# Substitutions in a minibinder for a Streptomyces tRNA adenosine deaminase

The target is a tRNA adenosine deaminase from an unclassified Streptomyces, possibly a single domain of it.

Target sequence: MYFAALLARTEDGWQASDTELDNVETLADLADLAREAAVDDDTVLALIEQEDAWFGVVRVDGEDDPRVFVSDGIAAGRSSYGAMLVDELIGRDDSDTEDLDSLNLDGTEDGEPEPAEDEDAAPGSEPLVPRGPVGDPGILSDLGVTHRELLALDGDALSTLADALGCTDVLEAVR

Starting binder: SRSESQAEYFIRIYADNPKLLVYIIKQLKKQAEQGSEESKKRLKYYVKYYKAYKKLIEEQKKKQQ

Predicted starting complex, target first:
Amino acid sequence: MYFAALLARTEDGWQASDTELDNVETLADLADLAREAAVDDDTVLALIEQEDAWFGVVRVDGEDDPRVFVSDGIAAGRSSYGAMLVDELIGRDDSDTEDLDSLNLDGTEDGEPEPAEDEDAAPGSEPLVPRGPVGDPGILSDLGVTHRELLALDGDALSTLADALGCTDVLEAVR
Amino acid sequence: SRSESQAEYFIRIYADNPKLLVYIIKQLKKQAEQGSEESKKRLKYYVKYYKAYKKLIEEQKKKQQ
């Protein structure tokens, strides 16, 4: 199960939209719904979260192409909503993504990566694959959330984003 | 599932979507170049398991030939 909400930017902050997001099949459809929710052609954010798995941000600024960030492309790809976002991002990258041998990893050391020191996993837990974020981690930089902050978000990410964006009350009202 | 090793789990996850794996590694590499310490850590894990994945794909091709 996932949570999704549209938040439209206003002069006084953010405003939640009543728009139904369950029937969205494509990123273009989501962008059209976001533009309908926009106030004075200002920014609209779609915030999507599947508890304990992933979160996503879709940003629509007027008639610009939508920008997308997904915290973990694999976890998102297991749901129909997340797969829609991930497939769109992969489709936008028309370079040589089909050829695994085209990756230039010769200078990238694979050494013995250490487990994340701040994992909540108990000792002896099954190992986890690190999150594989896709999209634009700078999607909220001008709104006060740096790319490093967005990439580092983990559990309860939408609450943290709401605090940073100043929309906690608005987001909680539509949960 | 939970009884498999980290490398086996990684391979199972990406077996059906190798384009996503390539895309994720490219994204992590770009982010690490831009100074994301989190992405540098994630990239090390992905490079390790990508090499394991590539090896298994090559072995499967040899068995089919």

All structures and effects described here come from computation, and none has been measured in an experiment.

## Helix 2 and its neighbouring helices

The first variant changes the binder's helix 2: V to I at position 22 and Q to Y at position 31. V22 rests on target T97 and L100, and Q31 on target L151. The pair ranks better than the starting design and becomes the template, the design on which further substitutions are made.

I22 stays against L100. Y31 keeps L151, reaches target P133 and P137, and hydrogen-bonds to the backbone of G135. Binder Q27 also picks up V134 and the G135 backbone, although binder I24 and Y46 lose some contact. An aromatic ring suits a proline-rich surface and probably helps, but I22 may share the credit.

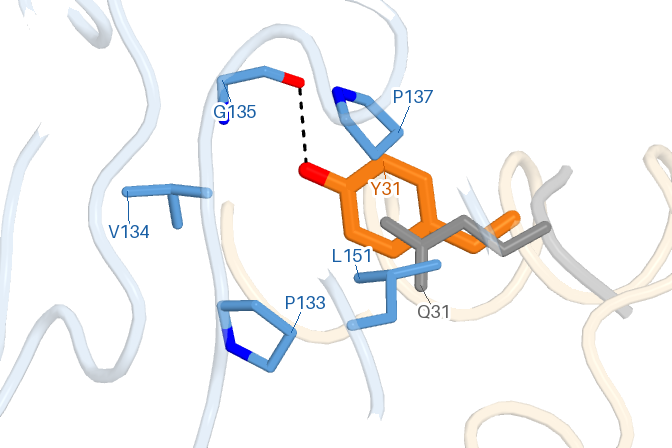
Q to Y at position 31 beside target P133, V134, G135, P137 and L151, with the old side chain gray, the new one orange and target residues blue. These views use one predicted model apiece and draw its polar contacts as dashes; a bond that most other predictions lack is treated as absent in the text.

Next come F to L at position 10, I to V at position 24 and K to R at position 44, one in each helix. F10 grazes target V129, I24 lies against I74 and G132, and K44 brushes T108, E109 and D110. The result is a large predicted gain, and all three enter the template.

L10 now sits firmly on V129, as does binder Y45. V24 retains G132, and R44 settles against E109. Smaller hydrophobic side chains may let the target's loop nestle closer, while arginine suits the acidic stretch; their separate effects are unknown.

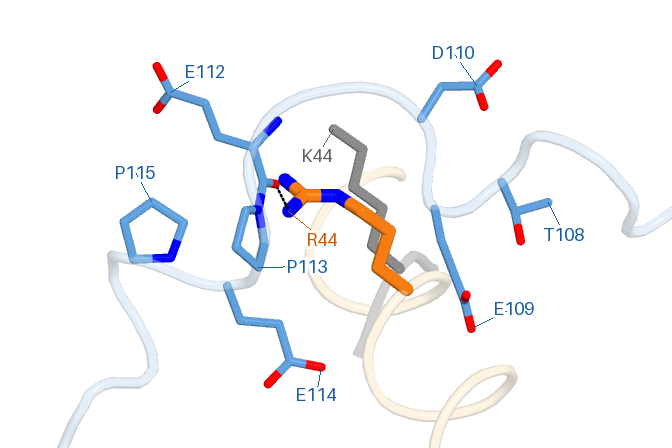
K to R at position 44, with target T108, E109, D110 and E112 through P115.

The following variant combines Q to M at position 6, I to L at position 25 and Y to N at position 31. Q6 only skims target P127, I25 touches L100, and Y31 spans P133, P137 and L151. It ranks far worse than the template.

No reliable binding arrangement emerges, so new contacts cannot be read. Asparagine is probably too short to cover the prolines, though the other substitutions could also matter.

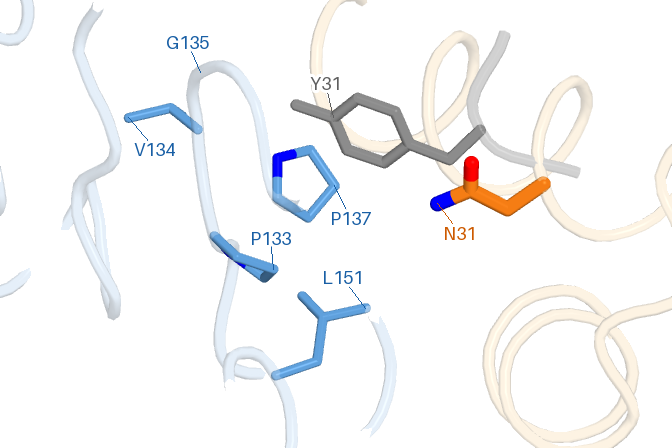
Y to N at position 31, with target P133, V134, G135, P137 and L151.

## The N-terminus and the loops

At the start of helix 1, a variant makes S to T at position 3 and S to R at position 5. Neither serine has lasting contact with the target. The pair is predicted to diminish binding and is dropped.

The new side chains do not engage the target either, so contacts leave this loss unexplained.

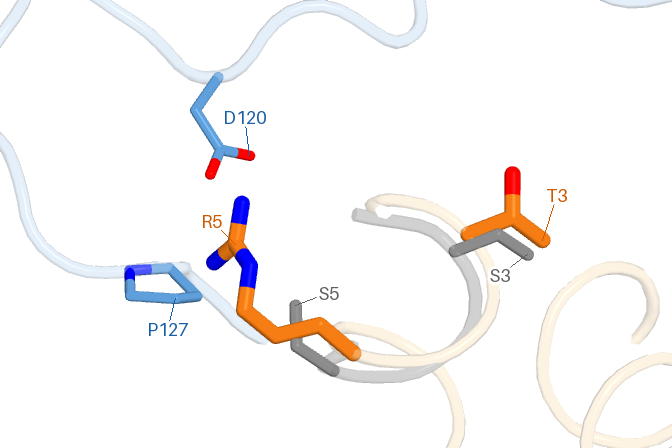
S to T at position 3 and S to R at position 5, with target D120 and P127.

Another variant joins N to M at position 17 and S to Y at position 36, both in loops, with V to S at position 24. N17 lightly touches target D87 and I90, S36 grazes R148 and L151, and V24 covers G132. A large predicted loss follows.

The binder's placement becomes uncertain. Serine may leave a polar gap over G132, or the bulkier loop residues may disturb the turns between helices.

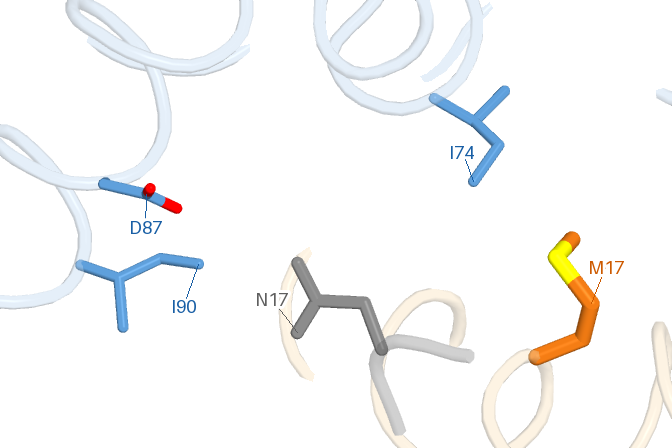
N to M at position 17, laid onto the template's pose, with target I74, D87 and I90.

## Tyrosines and basic residues across the binding face

Y to F at position 14 and Y to L at position 23 are tried with R to K at position 44. Y14 touches target I74, Y23 lies among L89, I90, D93 and V134, and R44 meets E109. Together they are predicted to destabilize the complex greatly.

F14 leaves I74, and binder R42 loses its hydrogen bond to the target's L151 backbone. L23 keeps the tyrosine's neighbours but may fill the space less well. K44 retains E109 and bonds to the D110 backbone, while binder Q6 and Y9 form hydrogen bonds to target L128 and R78. Extra hydrogen bonds evidently do not guarantee a better rank.

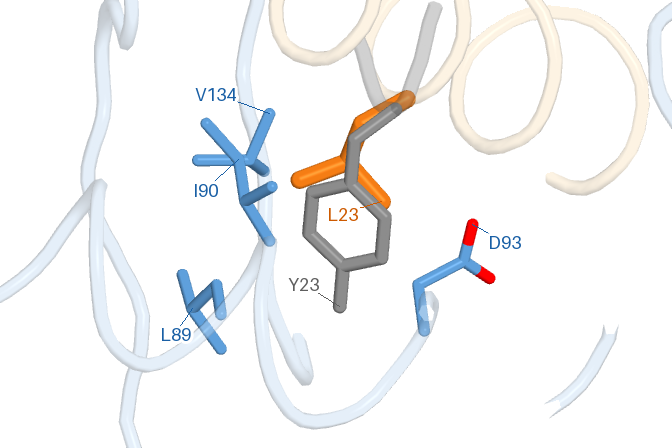
Y to L at position 23, with target L89, I90, D93 and V134.

Helix 3 then receives K to N at position 48 and Y to R at position 50. K48 has only faint contact with target E109, and Y50 rests on L100. This variant ranks much worse.

N48 has no stable partner. R50 touches L100 and L105 and hydrogen-bonds to the backbones of L100 and L103. Binder Y14 moves from target I74 to L100, I22 trades L100 for D99, and L20 loses V86. The arginine may draw this part of the target into a new position at the expense of hydrophobic packing.

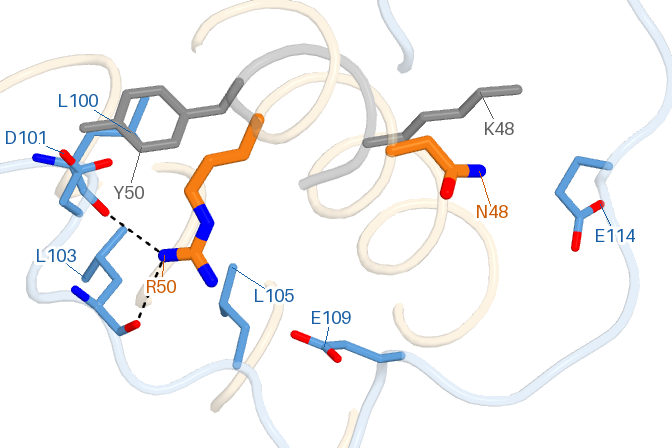
Y to R at position 50 and K to N at position 48, with target L100, D101, L103, L105, E109 and E114.

## The hydrophobic patch and the loop around target P130

One variant brings together L to F at position 20, L to W at position 28 and Y to D at position 46. L20 fits among target G73, I74, V86 and I90, and L28 touches P133. Y46 lies on V129 and P130 and hydrogen-bonds to the latter's backbone. The predicted loss is large.

The complex has no well-defined geometry. The bigger rings may crowd their sites, and aspartate puts a charge against nonpolar residues.

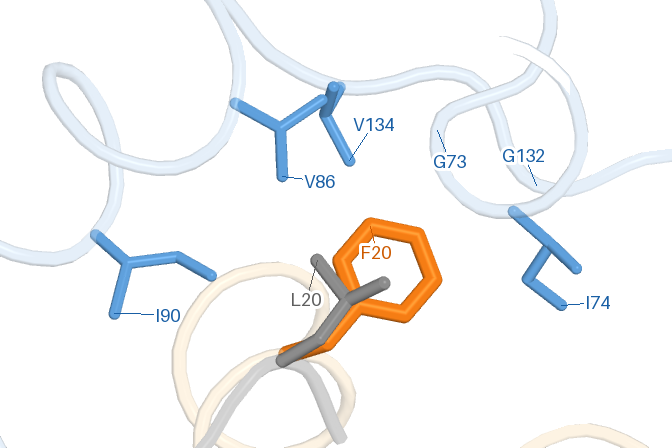
L to F at position 20, with target G73, I74, V86, I90, G132 and V134.

Y to D at position 46 is next paired with Y to L at position 45. Both tyrosines cover target V129 and P130, with Y45 bonding to the L128 backbone and Y46 to that of P130. Binding is predicted to diminish sharply.

No dependable docking is found. The tyrosines probably hold this loop by combining broad nonpolar surfaces with hydrogen bonds, a combination neither replacement reproduces.

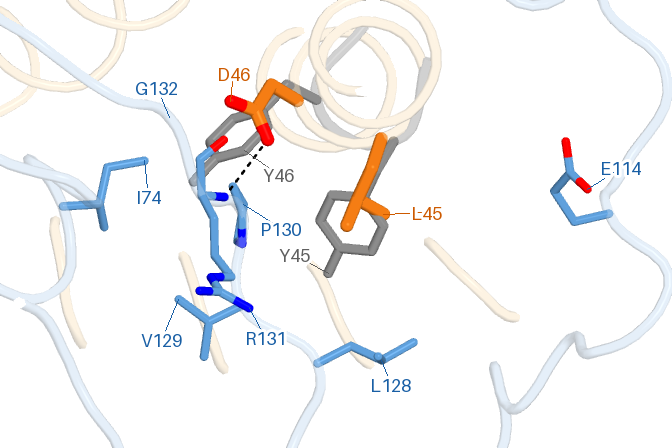
Y to D at position 46 and Y to L at position 45, with target I74, E114 and L128 through G132.

The next substitutions are K to Q at position 26, R to F at position 42 and Y to F at position 50. K26 bonds to target S95 and touches L103, and Y50 contacts L100. R42 lies along P130 and the like-charged R131 and bonds to the L151 backbone. The variant ranks far below the template.

Its position on the target is unresolved. Phenylalanine removes the possible repulsion with R131 but cannot make a side-chain hydrogen bond, which may matter more. The other changes prevent a firm attribution.

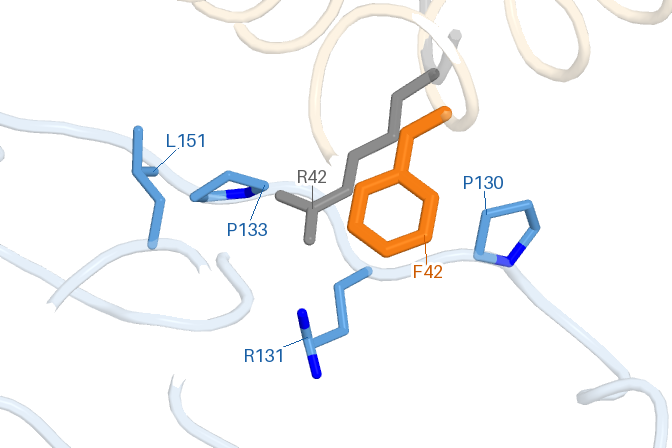
R to F at position 42, with target P130, R131, P133 and L151.

Helix 2 takes L to W at position 20 and Q to M at position 27. L20 occupies the target's patch around I74, while Q27 touches V134 and bonds to the G135 backbone. Strong destabilization is predicted.

The binder finds no clear seat. Both aromatic replacements of L20 accompany losses, suggesting limited room, although neither is tested alone. Methionine also lacks the hydrogen-bonding amide of Q27.

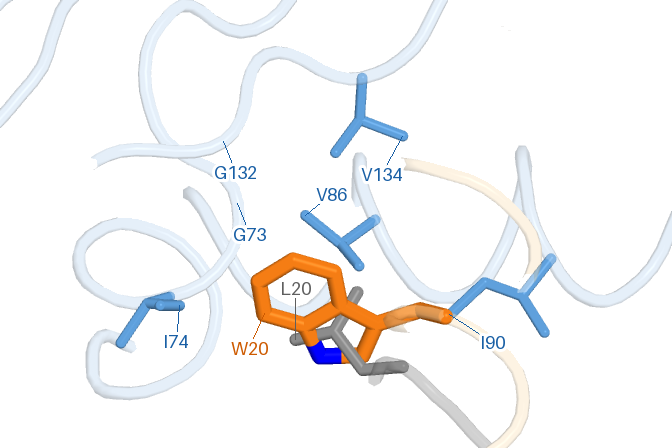
L to W at position 20, with target G73, I74, V86, I90, G132 and V134.

## Contacts around target P133, V134 and L151

Q to M at position 6 and Y to L at position 23 now appear with L to H at position 28. Q6 grazes target P127, Y23 contacts L89, I90, D93 and V134, and L28 rests on P133. This set gives a large predicted loss.

The binder shifts. M6 reaches V129 and L23 keeps its neighbours, but H28 lets go of P133. Binder Y9, R42 and R44 lose their links to target P127, L151 and E109, respectively. The more polar histidine may be a poor partner for proline.

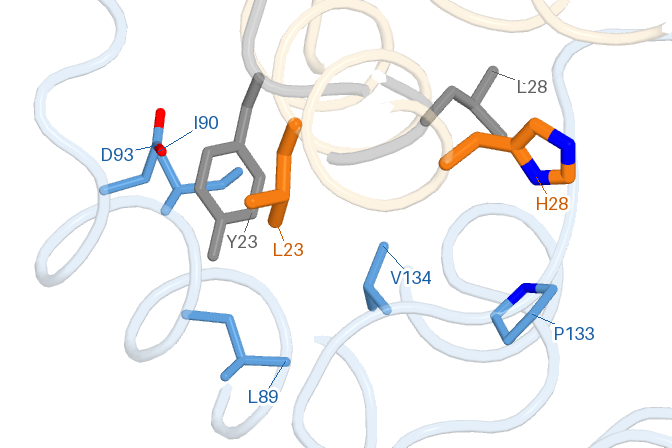
Y to L at position 23 and L to H at position 28, with target L89, I90, D93, P133 and V134.

A further variant carries I to R at position 25 and Y to T at position 31. I25 meets target L100, and Y31 covers P133, P137 and L151 while bonding to G135. It ranks much worse.

The modelled placement is unreliable. Threonine, like asparagine, lacks the tyrosine's reach, and arginine brings charge to a leucine contact; either could be responsible.

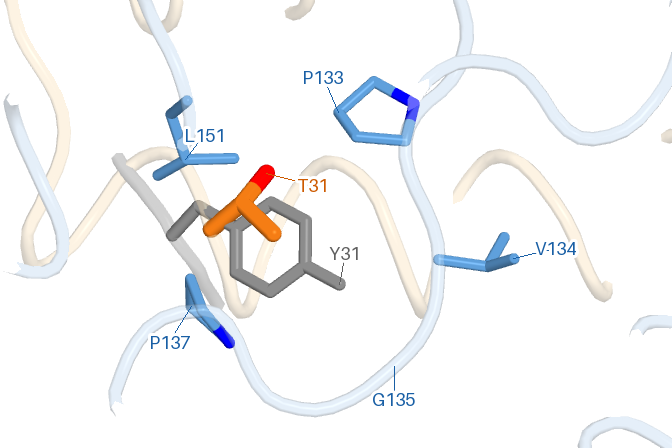
Y to T at position 31, laid onto the template's pose, with target P133, V134, G135, P137 and L151.

Y to L at position 23 is also combined with R to N at position 42. Y23 bridges target L89, I90 and D93 to V134, and R42 links P130 and R131 to L151. The pair is predicted to destabilize the complex severely.

No trustworthy arrangement results. Both replacements are shorter and may fail to span these separate target segments.

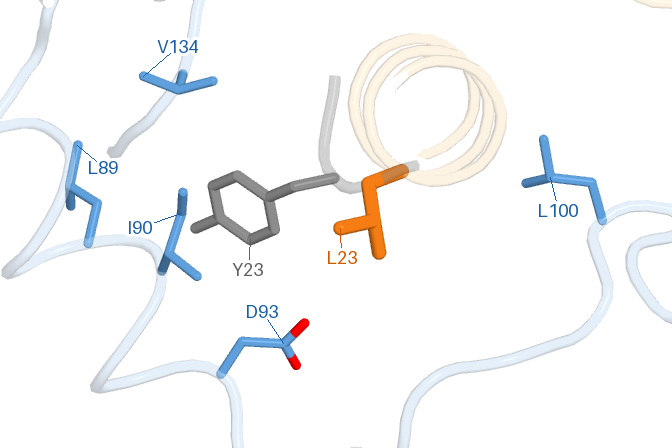
Y to L at position 23, laid onto the template's pose, with target L89, I90, D93, L100 and V134.

Another combination is Q to T at position 6, R to L at position 42 and Y to F at position 46. Q6 skims target P127, while R42 and Y46 both touch P130 and bond to the backbones of L151 and P130, respectively. Predicted binding falls steeply.

The docking is too uncertain to interpret. Leucine and phenylalanine keep nonpolar surface but remove hydrogen-bonding groups, which may be what pins the target here.

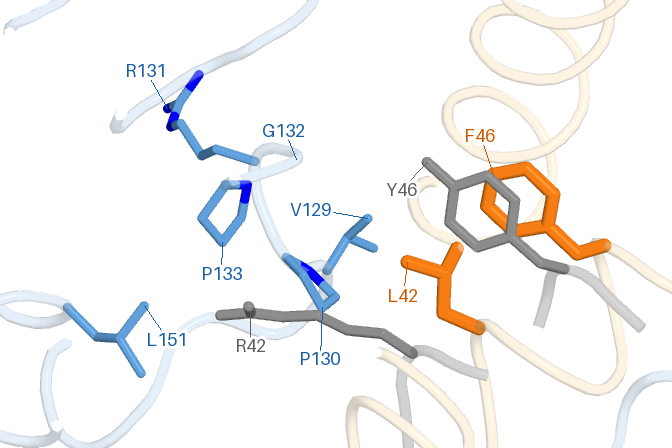
R to L at position 42 and Y to F at position 46, with target V129 through P133 and L151.

V to E at position 24, K to R at position 29 and G to K at position 35 are made together. V24 sits on target G132, K29 bonds to the N104 backbone, and the backbone of G35 bonds to R148. The variant ranks far worse.

A definite binding mode is again missing. Glutamate, like serine, may be too polar for position 24, and losing glycine could strain the binder's loop.

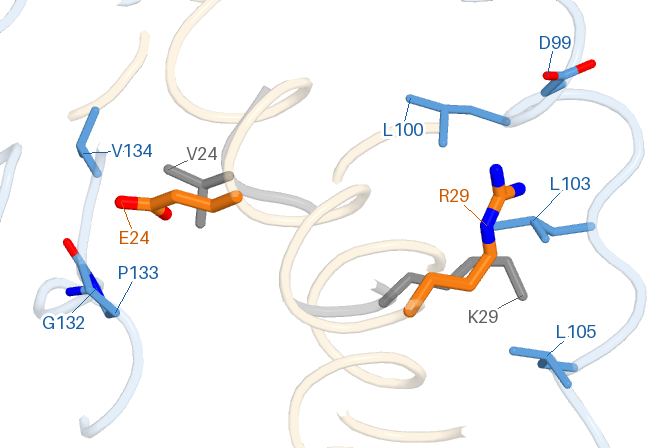
V to E at position 24 and K to R at position 29, with target D99, L100, L103, L105, G132, P133 and V134.

## What the target wants from a binder

The best design is the second variant, which carries L10, I22, V24, Y31 and R44. It ranks far better than the start, and its interface is predicted with confidence.

Final binder: SRSESQAEYLIRIYADNPKLLIYVIKQLKKYAEQGSEESKKRLRYYVKYYKAYKKLIEEQKKKQQ

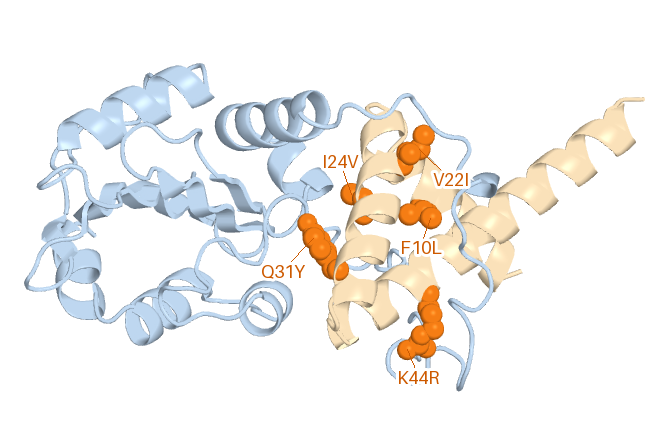
The whole final complex, with the target pale blue, the binder pale orange and side chains that differ from the start as orange spheres.

Because substitutions come in groups, preferences at single positions are inferences. The predictions favor moderately sized aliphatic binder residues on the target's nonpolar surfaces: L10 on V129, L20 among I74, V86 and I90, I22 and I25 on L100, V24 over G132, and L28 on P133.

They favor tyrosine for broader coverage, with binder Y14 on target I74, Y23 between I90 and V134, and Y50 on L100. Binder Y31, Y45 and Y46 both cover the target's proline-rich loop and hydrogen-bond to its backbone. Long polar side chains complete the interface: binder Q27 and R42 bond to the backbones of target G135 and L151, K26 and K29 to S95 and N104, and R44 and K54 meet the acidic E109 and D101.

The predictions argue against aromatic bulk at position 20, polar or charged residues at the nonpolar contacts, shortening the interface tyrosines or R42, and removing groups that bond to the target's backbone.